# Tuning a nanobody against ribosomal protein bS20

The starting design is a 116-residue nanobody, modelled against a mostly helical surface of bS20, a protein of the bacterial small ribosomal subunit.

Target: MPNTRSAAKRVRSSQARRLYNRSIKSRVRTLVKKFEQAVQSGEKELAVERYRAAASALDKAAAKGVVHKNLAARKKSRMATKLASLA

Starting nanobody: EVQLQASGGGLVQAGGSLRLSCAASRSLSIFLFMGWYRQAPGKQRELVASIFDDGFTNYPDSVKGRFAISRDNAENTVYLQMNSLKPEDTAVYYCNTLDFRGRSFWGQGTQVTVSS

Here is the predicted structure of the unmutated complex.
């Protein structure tokens, strides 16, 4: 019979993965929001810095399978359009 | 200072193709963003293609599938391949770059005219 240590290890591993994925999604959401705020305020240098941070976080999250690649691409496309409006 | 020289415009029949070039006086590596904009008489300037330092490209729906932006880092040049041209694509086309400090640079316009 499976022992309780094996079952407990599988539960801990699953919980750790869920917490990790949630933290990644929360960080992505925060970085995108900060980029949008910089664009809305017209702060060009800040918007560039925050675009880079948000785009990198989206790409990393997609590479890890934390978010779907289509969601990452759609968000980057919308961010690109907002950045272009500052030009 | 950054100088951008846009070229390749002209008169073309509907359904035809043109390739625009934007030569930069500096390495393309200093730019986050390189884009093509167009402005028709009486209209606002609009983005039609962009390429980022990591190669990500973006297009509005009006040109998606017909226009393609690319670059040649060795030649410090950004291109816009325009296929299946329509009379509504008639405009002055401008290239633009945005560096990592948020500074924007514009080229001179090149006229594209698409006849029906």

Numbering runs sequentially along each chain, without an antibody scheme. The nanobody's CDR2 loop lies against target Y51 and the helix from K76 to L83. CDR1 meets target V48, Y51 and A84, while CDR3 reaches E45, V48, R52 and L83. Framework residues cover target A84 and A87.

Each step mutates the incumbent, the best design so far. Every structure, gain, loss and tie described here is computed rather than measured.

## 1. F52L

In CDR2, F52 rests against target Y51, A80 and L83. Swapping it for leucine is predicted to weaken binding sharply. No reliable pose emerges, which suggests that leucine cannot replace the ring's broad surface.

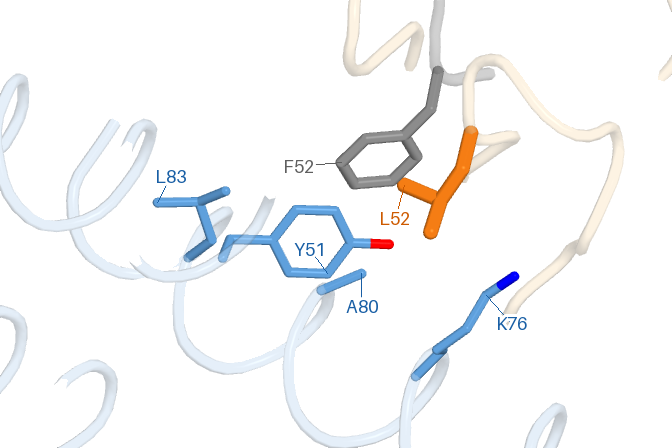
F52L, with the old side chain gray, the new one orange, and target Y51, K76, A80 and L83 blue. Here and below, any dashes link polar atoms that lie close in one sampled model; the description keeps to bonds found in a majority of the models.

## 2. F56L

Leucine replaces CDR2's F56, which lies along target K76 and S77. The variant badly underperforms in silico. Its placement is uncertain, but a flat ring may cover the lysine's hydrocarbon stem better.

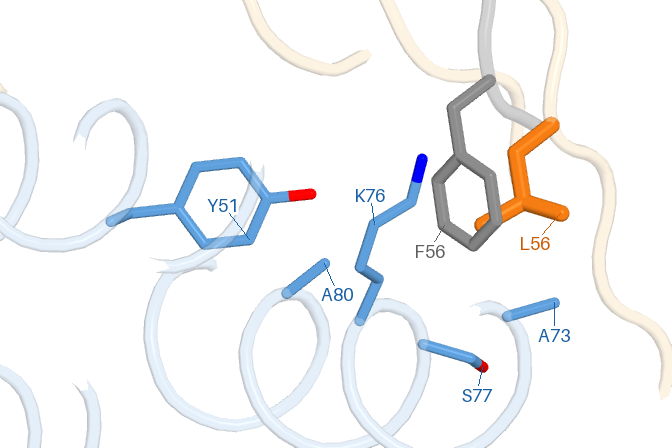
F56L near target A73, K76, S77 and A80.

## 3. F56W

The same contact with target K76 and S77 now gets tryptophan. Predicted binding is greatly reduced, with no dependable pose. Since leucine also fails, this site seems to need phenylalanine's particular size and shape.

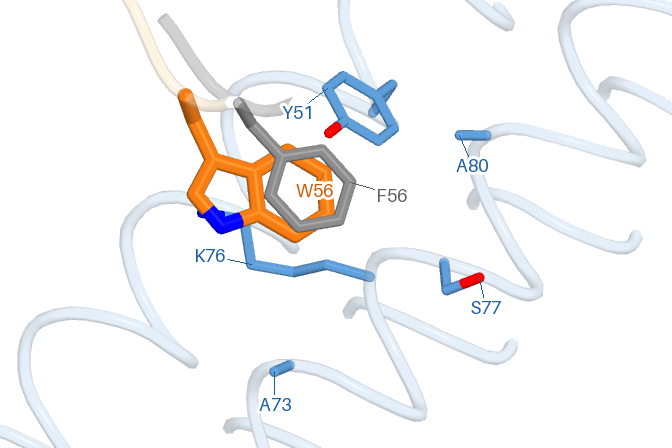
F56W beside target A73, K76, S77 and A80.

## 4. F100S

CDR3's F100, which leans on target R52, becomes serine. The modelled interaction gets much weaker, and the nanobody cannot be placed with confidence. Aromatic rings pair well with arginine, and serine is probably too small to substitute.

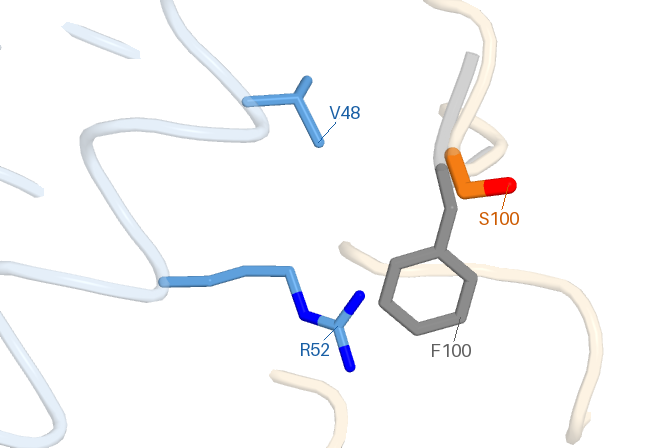
F100S laid onto the incumbent's pose, with target V48 and R52.

## 5. L98T

L98 in CDR3 touches target V48 and L83. With threonine there, the design outperforms the start in silico and becomes the incumbent.

T98 only grazes target V48. Binder F33 gains contact with target L83, while binder L32 and N58 lose their packing against target Y51 and S77, respectively. The smaller side chain may let its neighbours settle differently.

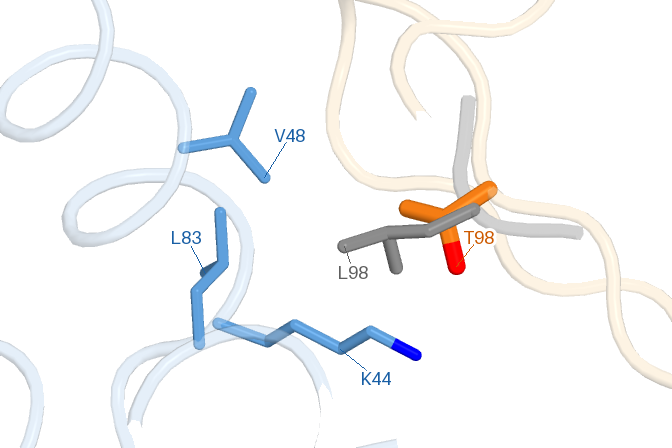
L98T with target K44, V48 and L83.

## 6. F33L

CDR1's F33, now against target L83 and A84, changes to leucine. This is expected to reduce affinity severely. Without a trustworthy pose, the cause stays unclear.

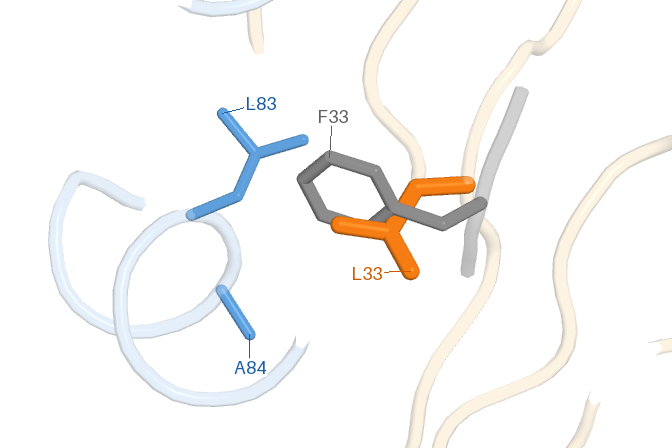
F33L next to target L83 and A84.

## 7. N58L

Leucine takes the place of CDR2's N58, which hydrogen-bonds to target S77. Predicted binding is essentially unchanged, so the incumbent keeps asparagine. L58 sits against target A80, while binder F52 loses target L83. The new nonpolar contact may roughly offset the losses.

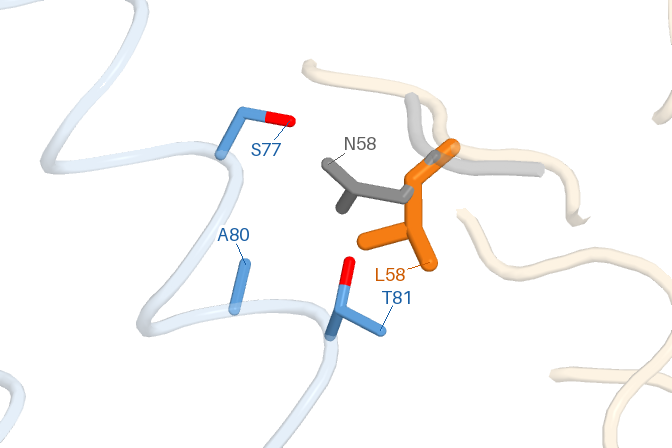
N58L among target S77, A80 and T81.

## 8. F52I

Isoleucine replaces the F52 ring that meets target Y51, A80 and L83. The modelled interaction weakens greatly, leaving no convincing pose. As with leucine, hydrophobicity alone seems insufficient.

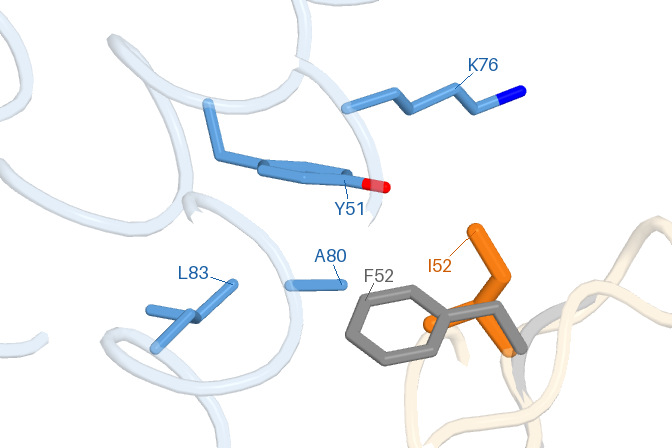
F52I overlaid on the incumbent's pose, with target Y51, K76, A80 and L83.

## 9. G102A

G102 in CDR3 just brushes target K44, E45 and V48. Changing it to alanine is predicted to strengthen binding, and the mutation joins L98T in the incumbent.

A102 now packs against those same residues. Its methyl group probably fills a small gap, and alanine may also make the loop less flexible.

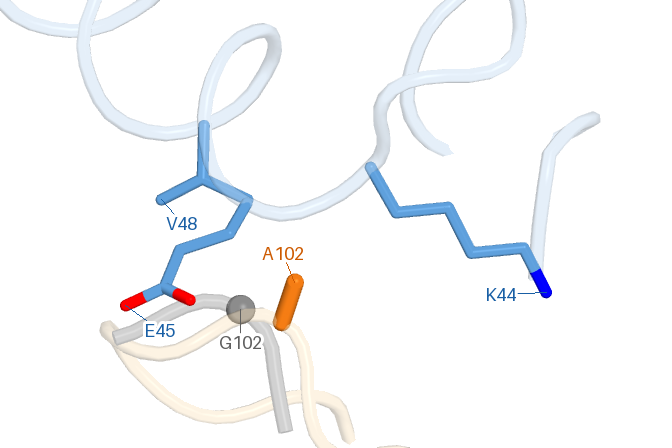
G102A facing target K44, E45 and V48.

## 10. F33L

Leucine is tried again at F33, which in this incumbent contacts target L83, A84 and A87. Predicted binding falls steeply. The pose is again unresolved, so G102A does not appear to make leucine tolerable here.

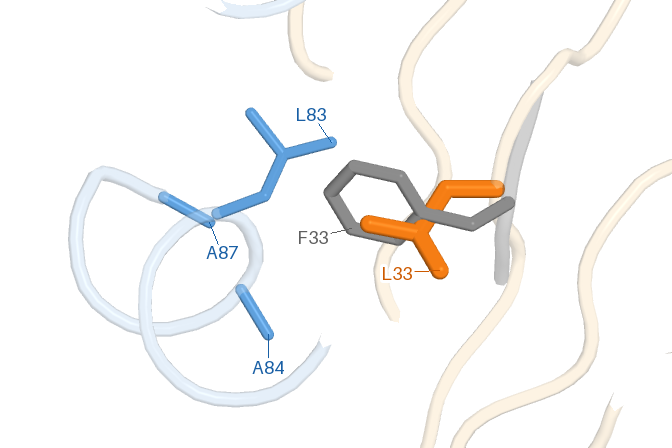
F33L with target L83, A84 and A87.

## 11. F52L

F52, still against target Y51, A80 and L83, also becomes leucine in this background. The variant underperforms heavily in silico. It has no reliable pose, again pointing to a need for the ring.

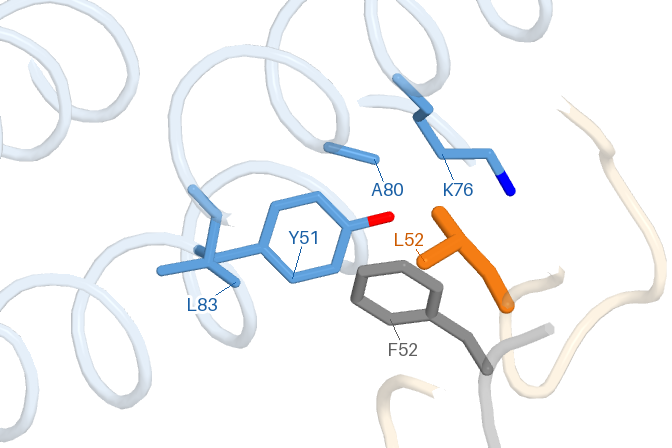
F52L beside target Y51, K76, A80 and L83.

## 12. D54I

CDR2's D54 forms a salt bridge with target K76 but also sits near the like-charged target D59. Isoleucine here is expected to reduce affinity substantially.

I54 makes no lasting target contact. Binder L32 and Y37 pick up target Y51 and A87, while binder L47 and A102 lose target T81 and K44. The salt bridge likely outweighs any repulsion.

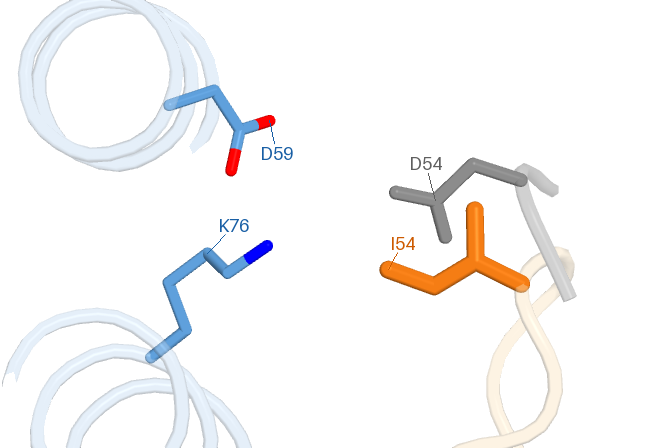
D54I near target D59 and K76.

## 13. S50E

S50, a CDR2 residue that skims target A84, becomes glutamate. The modelled interaction gets far weaker and the pose is uncertain. A longer, charged side chain may be hard to bury beside this alanine.

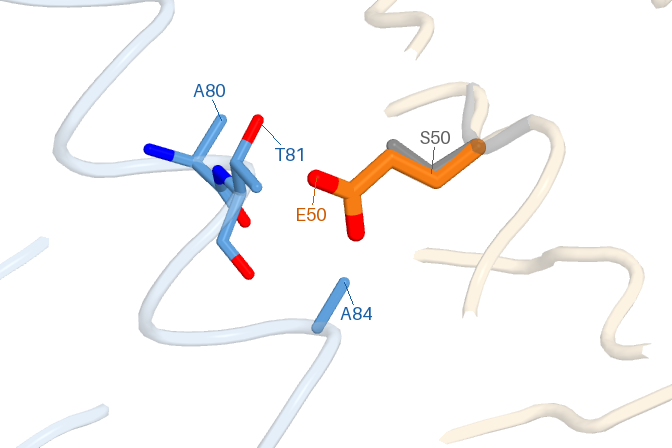
S50E placed on the incumbent's pose, with target A80, T81 and A84.

## 14. F52A

Alanine removes the F52 ring from target Y51, A80 and L83. Predicted binding is drastically reduced. No dependable pose remains, presumably because a methyl group leaves the patch largely uncovered.

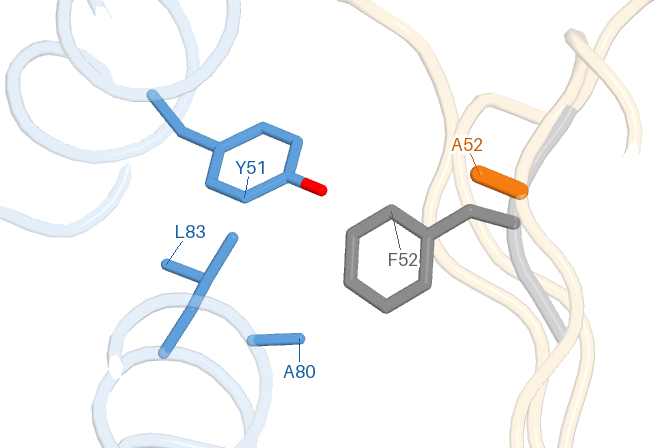
F52A with target Y51, A80 and L83.

## 15. F100Q

Glutamine replaces F100 against target R52. The design underperforms the incumbent in silico. Q100 makes only glancing contact with target V48 and R52, although binder Y37 gains target A87. The penalty is milder than serine's in the starting design, perhaps because glutamine retains some of the ring's reach.

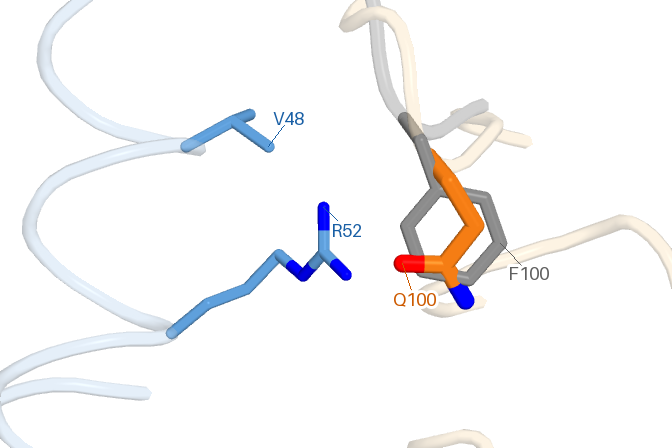
F100Q beside target V48 and R52.

## 16. F33Y

Tyrosine adds a hydroxyl to F33, which touches target L83, A84 and A87. This is predicted to weaken binding greatly.

Y33 keeps target L83 and A84 and hydrogen-bonds to the L83 backbone, but loses A87. Binder S104 gains a hydrogen bond to target K44, and binder L47 loses target T81. These contacts do not readily explain so large a drop.

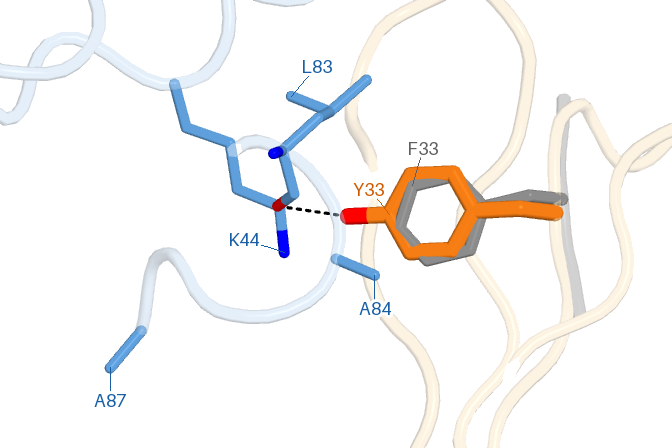
F33Y with target K44, L83, A84 and A87.

## 17. F33V

Valine now replaces F33 beside target L83, A84 and A87. Predicted binding is improved, and this variant becomes the incumbent.

V33 has no persistent target contact, and binder L47 and F56 lose target T81 and A80, so the contacts leave the gain unexplained. Short, beta-branched valine might suit the nanobody's local structure in a way that leucine and the aromatics do not.

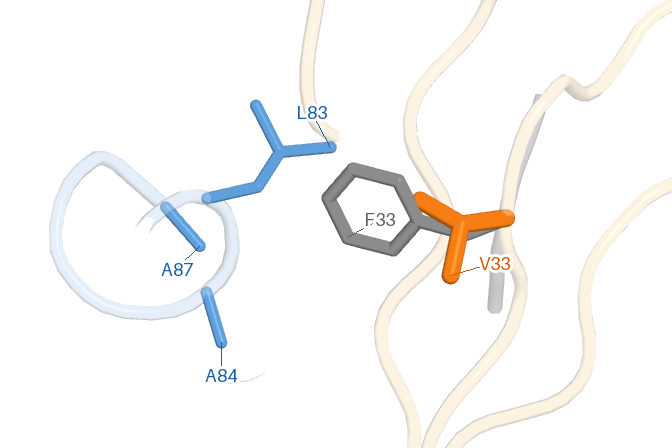
F33V near target L83, A84 and A87.

## 18. F52I

With V33 in place, isoleucine is retried at F52, which still meets target Y51, A80 and L83. The modelled interaction becomes much weaker. No convincing pose appears, suggesting that the ring matters in this background too.

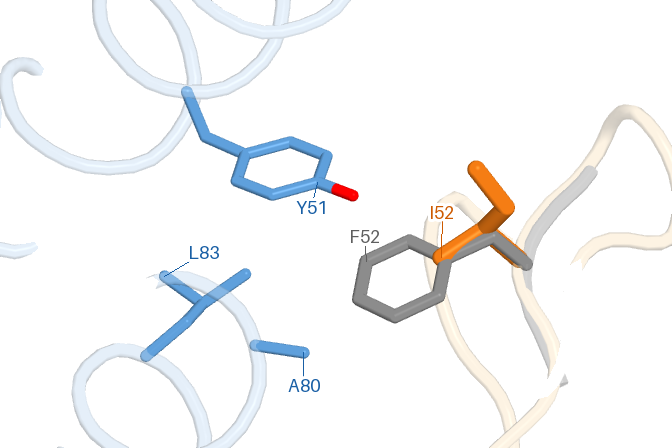
F52I superimposed on the incumbent's pose, with target Y51, A80 and L83.

## 19. D54S

D54, paired with target K76 and close to target D59, changes to serine. The mutation is expected to reduce affinity.

S54 finds no stable partner, and binder Y37 and N58 lose packing against target A84 and S77. Polar serine seems less costly than isoleucine was, but neither can supply the salt bridge.

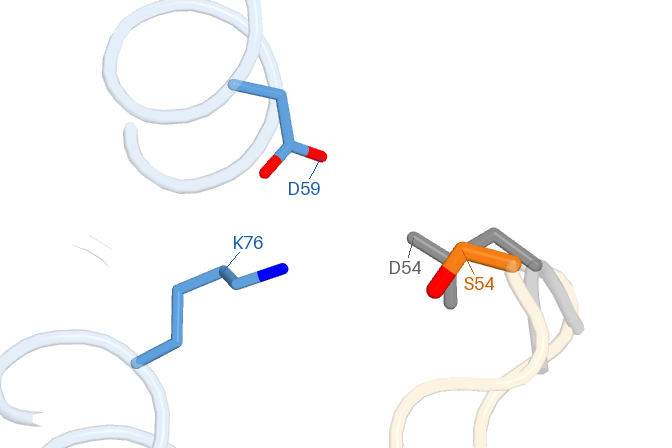
D54S with target D59 and K76.

## The final design

The best design carries F33V/L98T/G102A and far outperforms the start in silico, with a confidently predicted interface.

Final nanobody: EVQLQASGGGLVQAGGSLRLSCAASRSLSIFLVMGWYRQAPGKQRELVASIFDDGFTNYPDSVKGRFAISRDNAENTVYLQMNSLKPEDTAVYYCNTTDFRARSFWGQGTQVTVSS

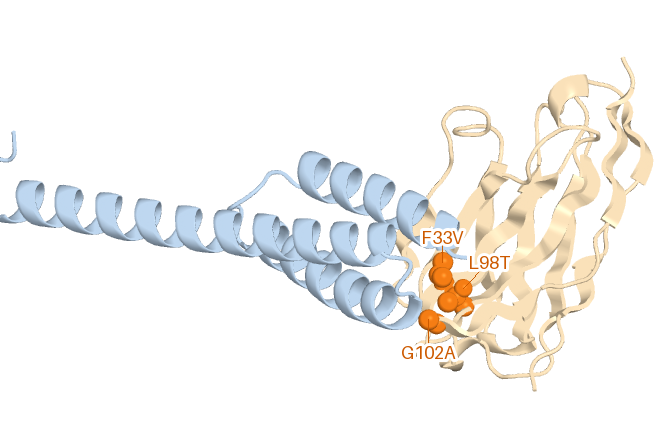
The final complex, with the target pale blue, the binder pale orange and the mutated side chains as orange spheres.

## What bS20 wants from a binder

The predictions favor phenylalanine at binder positions 52, 56 and 100. F52 covers target Y51, A80 and L83, F56 lies along target K76 and S77, and F100 meets target R52. Every replacement tried at these sites does worse, including the larger tryptophan at 56. The models also favor a negative charge at binder position 54 to pair with target K76, despite target D59 nearby.

Around these anchors, binder L32 touches target V48, and framework residues Y37, L47 and W106 hold target A84 and A87, though none of them is tested by mutation. Binder N58 hydrogen-bonds to target S77 and T81 in the final model, yet leucine does about as well where tried.

The predicted gains come from small side chains on the binder: valine at 33, threonine at 98, and alanine at 102, where it fits against target K44, E45 and V48. The predictions argue against leucine or tyrosine at 33, glutamate at 50, and giving up the anchoring rings or the salt bridge at 54.